Scientist: The target is SufU, a zinc-dependent sulfurtransferase from the Terrabacteria group, and the binder is a nanobody.

Target: MPTLTNQMMREIIVDHYTYPRNKREPNGSNYEKIHMHSDNCIDDIDVYVLKEDGIIKDACFTGIGCTISTASTDILCELVKGKKIKEADEILANYDAMIHEAPFDENVLDEAVVFMNTSKQAARIRCAMLGCTAIGELIKK

Starting nanobody: QVQLQESGGGLVQAGGSLRLSCAVSGIIKDILDMYWYRQAPGKQRELVAIIFLNDETKYADSAKGRFTISRDNTKNTVYLQMDNLKPEDTAVYYCNALGILNDYWGQGTQVTVSS

A model of the two together, with the target as the first chain:
């Protein structure tokens, strides 16, 4: 695959912010829910995960957040859907590592690698971690 | 590189109005969301208002109903209209831009509201 440019990273982020695939109300009952917020960006989102038989059947979110929190939450919801809990944990662990400048496997992250430079924006790390933290807590329940 | 320059601050009587401007120059396409912050003497910097990439807005409780953030993309400028100003609004006001690569800050503009 060609190396991601800053323009390509922006286009992916803006696309997931403008046309989120997973910003919607949960479809039915039995979702686990967590509310997340950040005073730095005035983020205010609810994240939902539906688990059945150790598989993440659905992941979605609602609310309002900055471009980073919205796009990263949308991408992570998309990546964990259809995964076993252990596979989702690996995705989230590698995302966490990337954001905190630790070694990570970019192949596991797919589109989420576009946030690799957010680790250098100390004021935005919390926004970048909202979705990851939410999904991580929900899949452990 | 992105540079942010605030203007429009000054001295105003309580109940009055000011309009702050934040002129954006440089690599404008790097910019996502835009913010106004303020810092009063001896206090921590606090968020006042956000304008998101899709032009939706959100306000801190202290600003709701009195302040309006807006953007003119043809002038690459973000505004903060401040109405019904109170002495507690006295602060240095900072423009802030979230970029793909960096977090950009202006130098600040002083707003002083006299009683």
């Amino acid at each position: 695959m060609p190396t991601l440019t800053n323009q390509m990273m922006r286009e992916i982020i803006v696309d997931h912010y403008t046309y989120p695939r997973n910003k919607r109300e949960p479809n039915g009952s039995n979702y686990e829910k967590i509310h997340m917020h950040s005073d730095n960006c005035i983020d205010d989102i609810d994240v939902y995960v539906l688990k059945e038989d150790g598989i993440i059947k659905d992941a979605c979110f609602t609310g309002i957040g900055c471009t980073i929190s919205t796009a990263s939450t949308d991408i992570l919801c998309e990546l964990v859907k259809g995964k076993k809990i252990k596979e989702a944990d690996e995705i989230l662990a590698n995302y966490d590592a990337m954001i905190h400048e630790a070694p990570f496997d970019e192949n596991v992250l797919d589109e989420a690698v576009v946030f690799m430079n957010t680790s250098k924006q100390a004021a935005r790390i919390r926004c970048a971690m909202l979705g990851c933290t939410a999904i991580g807590e929900l899949i452990k329940k | 590189q992105v540079q942010l320059q605030e203007s429009g601050g000054g001295l105003v009587q309580a109940g009055g109005s000011l309009r702050l401007s934040c002129a954006v120059s440089g690599i404008i396409k790097d910019i996502l969301d835009m913010y106004w912050y303020r810092q009063a003497p001896g206090k921590q910097r606090e968020l006042v208002a956000i304008i998101f990439l899709n032009d939706e807005t959100k306000y801190a409780d202290s600003a709701k109903g009195r302040f309006t953030i807006s953007r003119d993309n043809t002038k690459n400028t973000v505004y903060l209209q401040m109405d019904n100003l109170k002495p507690e609004d006295t602060a240095v006001y900072y423009c802030n831009a979230l970029g793909i690569l960096n977090d950009y800050w202006g130098q600040g503009t002083q707003v002083t509201v006299s009683s």

Where is the site?

Colleague: Numbering each chain sequentially, it spans the target's helical residues from Asn6 to Thr18, Thr67 and Ile68, and several from Val114 to Arg124, plus loop residues including Ile42, Ile64 and Gln121. Every structure and change in binding here is computed rather than measured.

Scientist: In the first round, what happens to binding with the nanobody mutations L53I/N102R?

Colleague: It's predicted to stay put. In CDR2, Ile53 keeps leucine's contact with the target's Val14 but not Tyr17, and Asn54 loses its hydrogen bond to that tyrosine. Position 102 in CDR3 only grazes the target's Gln121 either way. The starting design remains the running best.

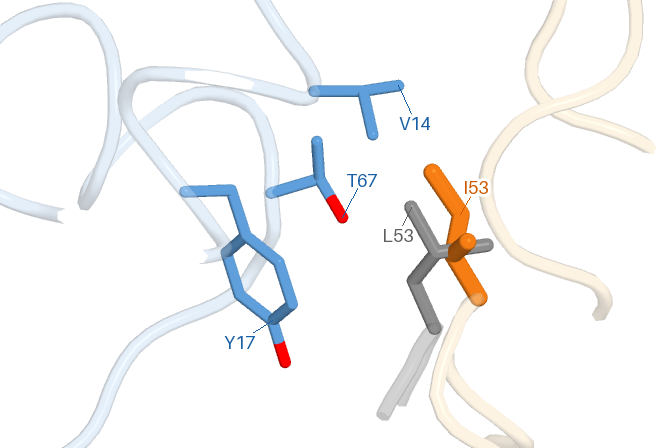
L53I near the target's Val14, Tyr17 and Thr67, with the old side chain gray, the new one orange and target residues blue. These views use one predicted model apiece and draw its polar contacts as dashes; the text goes by what most predictions agree on, which may be fewer bonds.

Scientist: I'm curious whether D30E leaves the target bound more firmly than the running best does.

Colleague: No, just as firmly, by prediction. Both acids at this CDR1 position merely brush the target's Arg10, which may explain why length matters little.

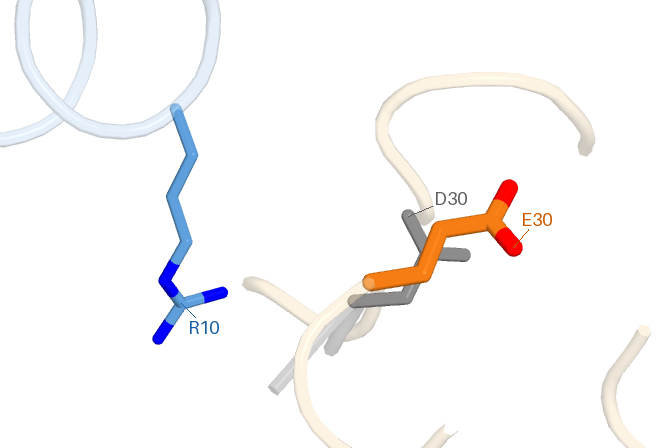
D30E beside the target's Arg10.

Scientist: Is binding impaired by Y59L?

Colleague: No, it's predicted to be preserved. This CDR2 residue hardly reaches the target's Ile42 before or after, so the ring probably contributes little.

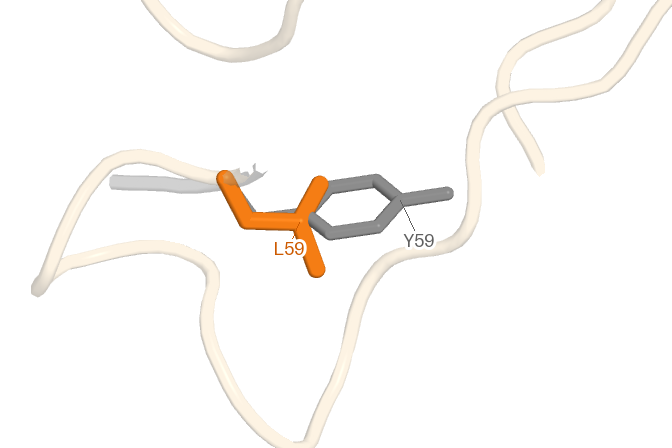
Y59L, with no target residue close enough to draw.

Scientist: If the L32T variant were made, would it lose grip on the target?

Colleague: No, its expected grip stays the same. In CDR1, threonine rests against the target's Thr67 as leucine does, apparently an adequate substitute here. We're still on the starting design.

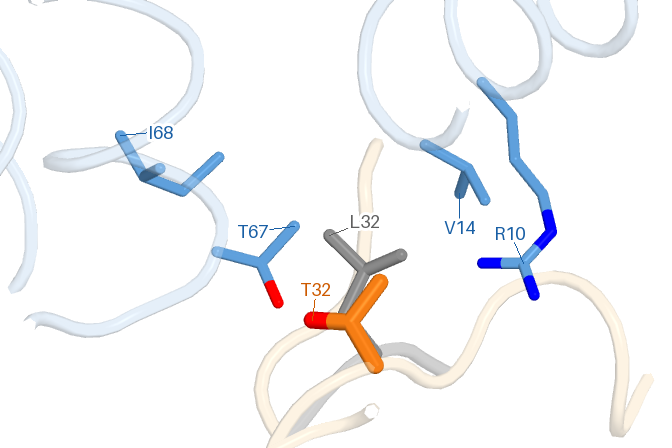
L32T among the target's Arg10, Val14, Thr67 and Ile68.

Scientist: What does F52T/K58M do to the strength of the complex?

Colleague: It strengthens it greatly in the prediction, becoming the running best. Both positions are in CDR2. Phe52 gives up packing against the target's Ile64, Gly65 and Cys66, and the smaller Thr52 hydrogen-bonds to the target's Tyr17. Met58 loses lysine's hydrogen bond to the target's Ile42 backbone, but still lies against that residue and covers the vacated patch. A flexible, nonpolar chain plausibly suits that surface, though neither mutation can be credited alone.

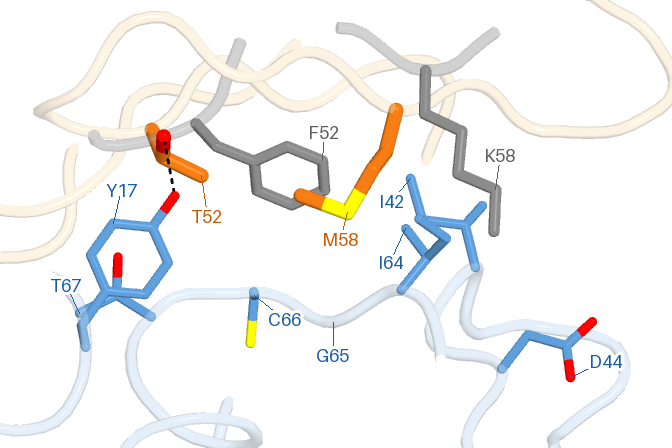
F52T/K58M with the target's Tyr17, Ile42, Ile64, Gly65 and Cys66.

Scientist: Claim: the L98D variant and the running best bind about equally. True or false?

Colleague: False; the variant is predicted to bind better and is carried forward. In CDR3, Leu98 touches the target's Ile68 and Arg124, while Asp98 touches only the arginine. The binder's Leu32 now reaches the target's Ile13 and Ile68, though the binder's Asp103 loses its salt bridge to Arg124. Negative charge probably suits the arginine's surroundings, even without an Asp98 salt bridge in this structure.

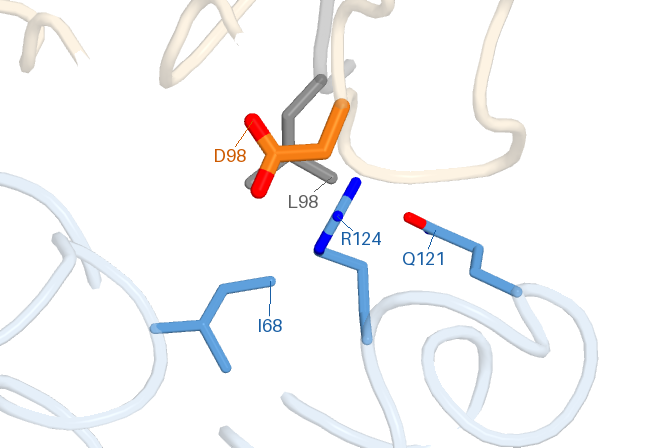
L98D near the target's Ile68, Gln121 and Arg124.

Scientist: What happens to binding with D33T/L53F?

Colleague: It likely drops sharply, and no reliable placement of the nanobody emerges. In the running best, CDR1's Asp33 hydrogen-bonds to both the backbone and side chain of the target's Thr67, while Leu53 nestles against the target's Val14, Tyr17 and Thr67. Losing the acid or crowding in a ring could be responsible.

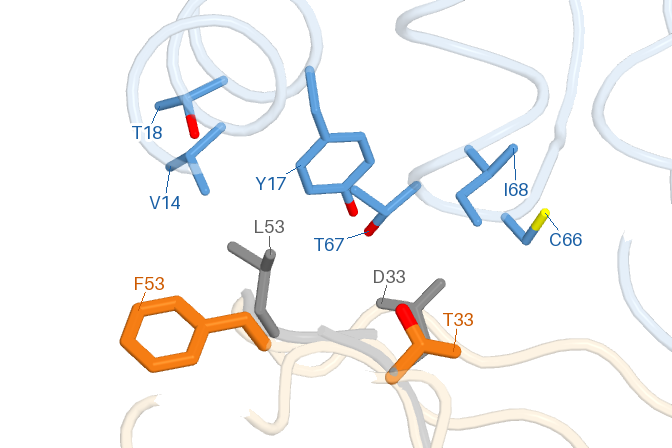
D33T/L53F laid onto the earlier design's pose, near the target's Val14, Tyr17 and Thr67.

Scientist: Does L32Q/D103S hold the target more firmly?

Colleague: No, far less firmly, as modelled. Gln32 gives up leucine's packing on the target's Ile13 and Ile68, and Ser103 in CDR3 lets go of the target's Gln121. A polar amide may fit poorly by those isoleucines, but either mutation could contribute.

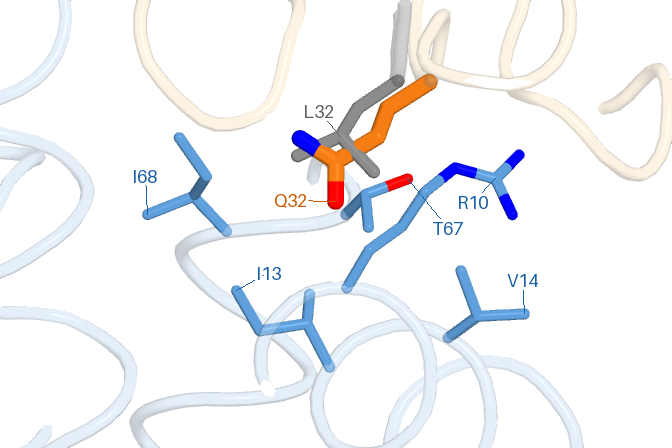
L32Q near the target's Ile13, Thr67 and Ile68.

Scientist: Is binding impaired by D33N/D98A?

Colleague: Yes, severely, according to the prediction. Asn33 keeps just the side-chain hydrogen bond to the target's Thr67. Ala98 still touches the target's Arg124 but offers no charge. Two acids disappear together, so their effects can't be separated.

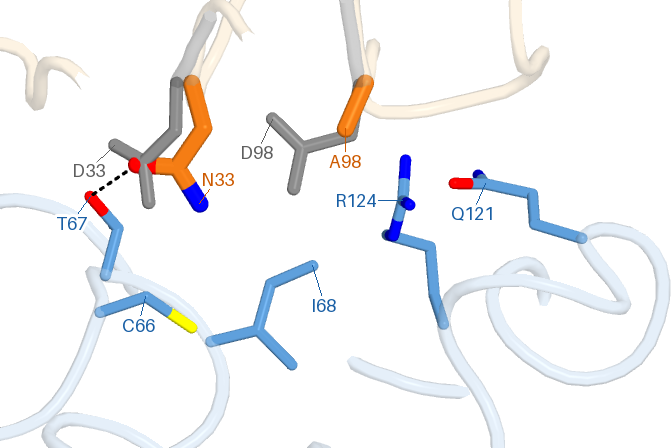
D33N/D98A with the target's Thr67, Ile68 and Arg124.

Scientist: Would D33Q/E56F/I100L lose grip?

Colleague: Yes, its predicted grip loosens greatly, leaving no trustworthy binding geometry. The mutations alter Asp33 on the target's Thr67, CDR2's Glu56, which hydrogen-bonds to the target's Tyr17, and CDR3's Ile100, against the target's Asn6, Met9 and Arg10. Phenylalanine can't make that hydrogen bond, but the cause remains open.

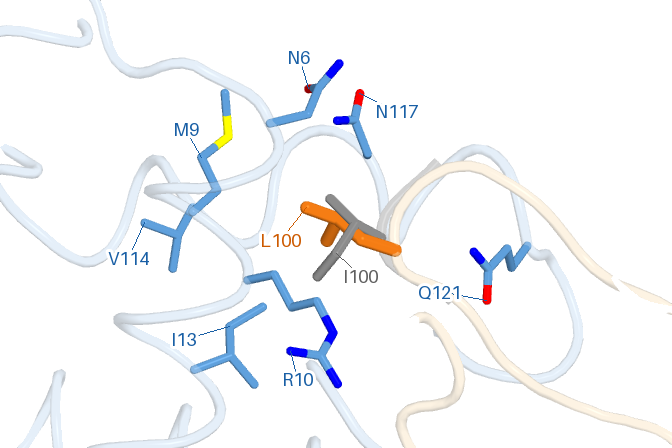
I100L near the target's Asn6, Met9 and Arg10.

Scientist: What does I100V/L101E/N102E do to the complex?

Colleague: It's predicted to strengthen it, and becomes the running best. Val100 stays against the target's Met9 and Arg10, releasing Asn6. Glu101 keeps leucine's packing on the target's Asn6 and Asn117 and adds a hydrogen bond to Asn6, while Glu102 remains peripheral. The binder's Asp98 now forms a salt bridge with the target's Arg124. Those polar asparagines may prefer glutamate, though the three mutations share the credit.

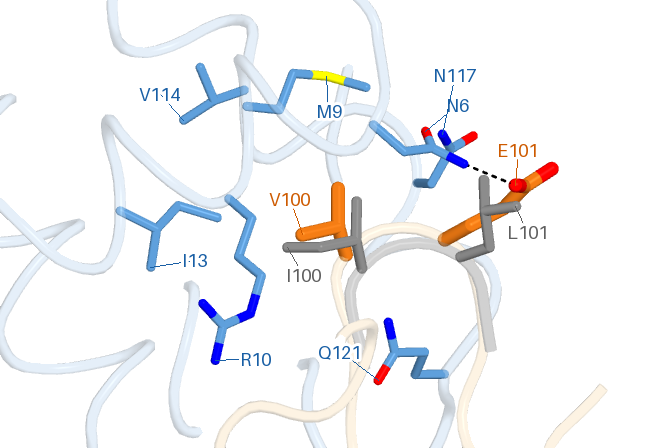
I100V/L101E with the target's Asn6, Met9, Arg10 and Asn117.

Scientist: Claim: L32K/Y59N binds about as well as the running best. True or false?

Colleague: False; predicted binding is much worse. Lys32 finds no stable contact where leucine meets the target's Ile13 and Ile68, while position 59 still only skims the target's Ile42. Charge on that greasy patch is the likelier problem, though it isn't isolated.

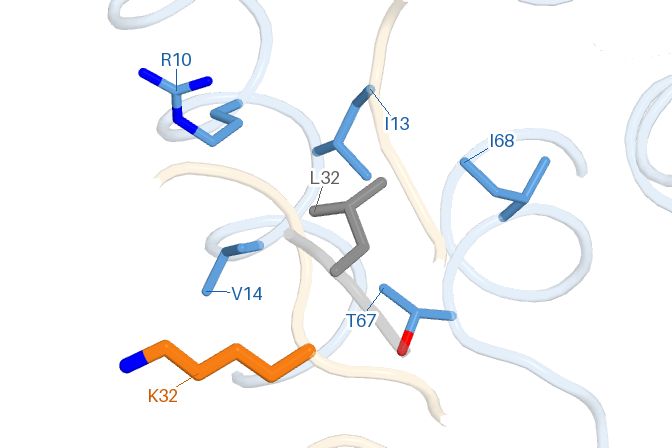
L32K near the target's Arg10, Ile13 and Ile68.

Scientist: What happens to binding with D33G/V100K?

Colleague: It likely falls steeply. Gly33 has no side chain to hold the target's Thr67. Lys100 leaves the target's Met9 and Arg10 and hydrogen-bonds to the backbone of its Val114 and Met116. The nanobody shifts, and its Tyr35 and Tyr37 lose the target's Arg124, so the new contacts apparently don't compensate.

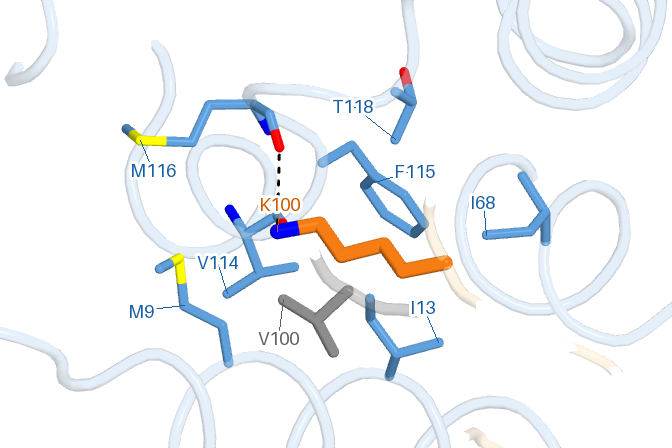
V100K with the target's Ile13, Val114, Phe115, Met116 and Thr118.

Scientist: Would I31E/E102P/D103P bind more firmly?

Colleague: No, much less firmly, by prediction. Glu31 in CDR1 retains the backbone hydrogen bond to the target's Arg10, but the binder's Lys29 loses its own. Pro102 barely reaches the target, and Pro103 abandons the target's Gln121. Adjacent prolines may distort CDR3, though Glu31 could also matter.

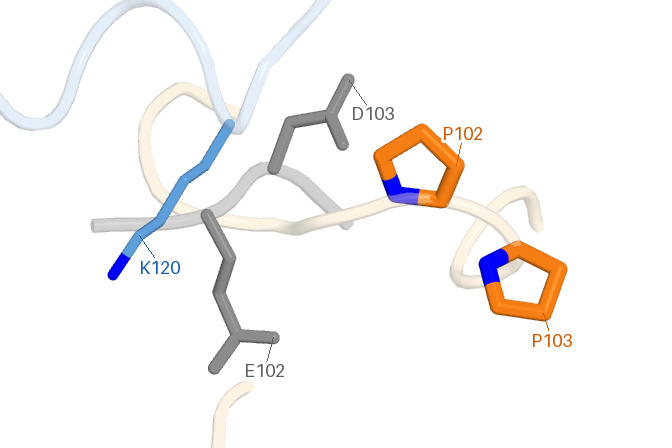
E102P/D103P near the target's Lys120, with the old binder laid onto the new pose.

Scientist: Is binding impaired by D103I?

Colleague: Yes, it's predicted to be impaired. Ile103 keeps the contact with the target's Gln121 and adds Arg124, but the binder's Gly99 loses its backbone hydrogen bond to Gln121. An acid probably suits this polar, positive area better.

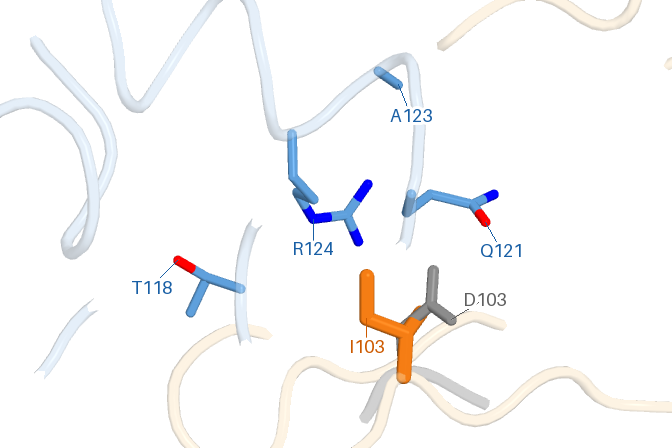
D103I beside the target's Gln121 and Arg124.

Scientist: Would D33N/Y35E lose grip?

Colleague: Yes, a large loss is predicted. Asn33 keeps both hydrogen bonds to the target's Thr67 but not the packing. In CDR1, Glu35 replaces tyrosine's packing against the target's Arg124 with a salt bridge. These contacts don't readily explain so large a drop.

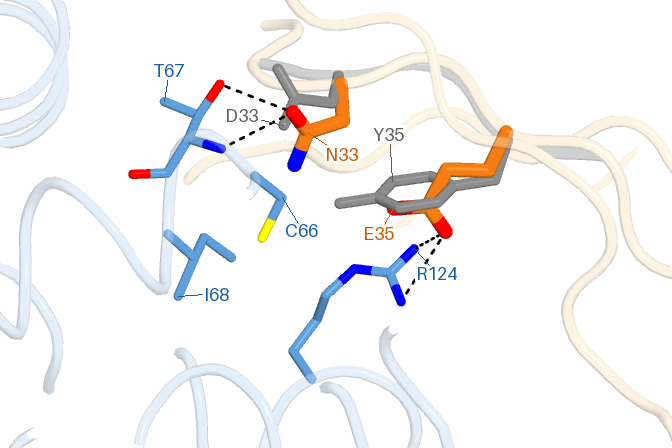
D33N/Y35E with the target's Thr67 and Arg124.

Scientist: What does D98L do to the complex?

Colleague: It weakens it greatly in the prediction. Leu98 regains the target's Ile68 but forfeits the salt bridge to its Arg124, and the binder's Leu32 loses Ile68. This reversal supports a preference for aspartate here.

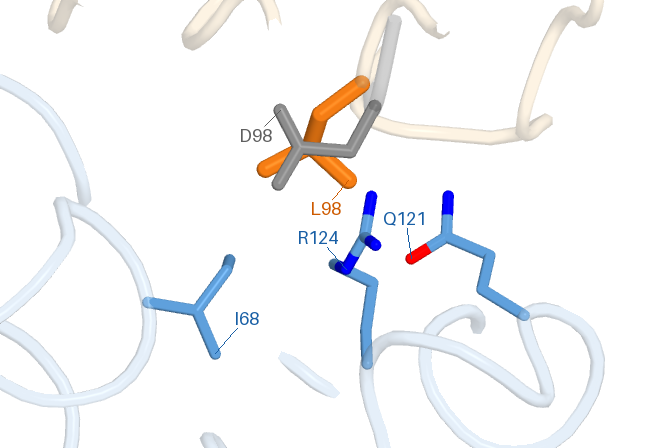
D98L near the target's Ile68, Gln121 and Arg124.

Scientist: Claim: D30I and the running best bind about equally. True or false?

Colleague: False; it's predicted to bind worse. Ile30, like aspartate, scarcely meets the target's Arg10. Farther away, the binder's Asp103 replaces Asp98 in the salt bridge to the target's Arg124. Since glutamate is tolerated earlier, negative charge may help here indirectly.

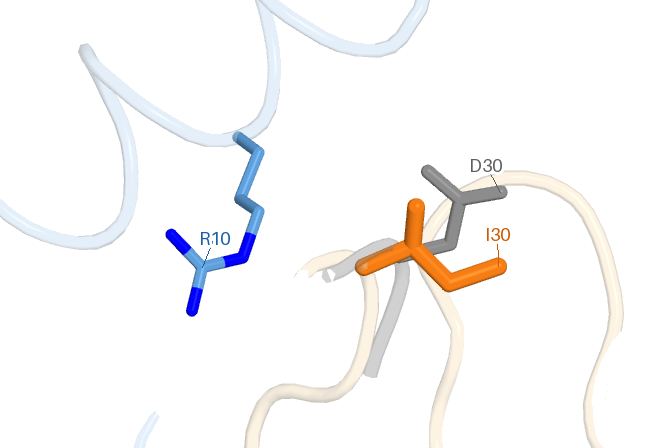
D30I beside the target's Arg10.

Scientist: Which design comes out best overall?

Colleague: The one carrying F52T/K58M/L98D/I100V/L101E/N102E, with a confidently modelled interface and far better predicted binding than the start.

Its sequence: QVQLQESGGGLVQAGGSLRLSCAVSGIIKDILDMYWYRQAPGKQRELVAIITLNDETMYADSAKGRFTISRDNTKNTVYLQMDNLKPEDTAVYYCNADGVEEDYWGQGTQVTVSS

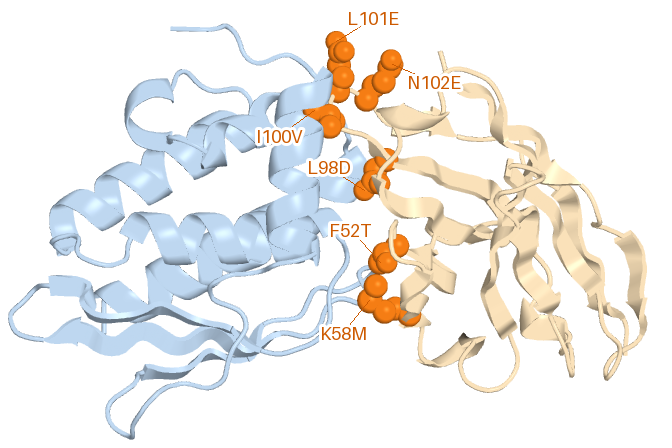
The final complex, target pale blue and binder pale orange, with side chains that differ from the start as orange spheres.

Scientist: So what does this target want from a binder?

Colleague: The predictions favor aspartate at binder position 98, facing the target's Arg124 alongside the binder's Tyr35, Tyr37 and Asn96. They favor keeping the binder's Asp33 on the target's Thr67: every replacement fares badly, though always with other mutations.

In CDR2, they favor small, polar Thr52 at the target's Tyr17, paired with nonpolar Met58 over its Ile42 and Ile64. The binder's Leu32 suits the target's Ile13 and Ile68. In CDR3, the favored combination includes compact Val100 by the target's Met9 and Arg10, and Glu101 by its Asn6.

They argue against replacing the binder's acids at 30, 98 or 103 with greasy side chains and, less certainly, against glutamine or lysine at 32, lysine at 100, or prolines at 102 and 103.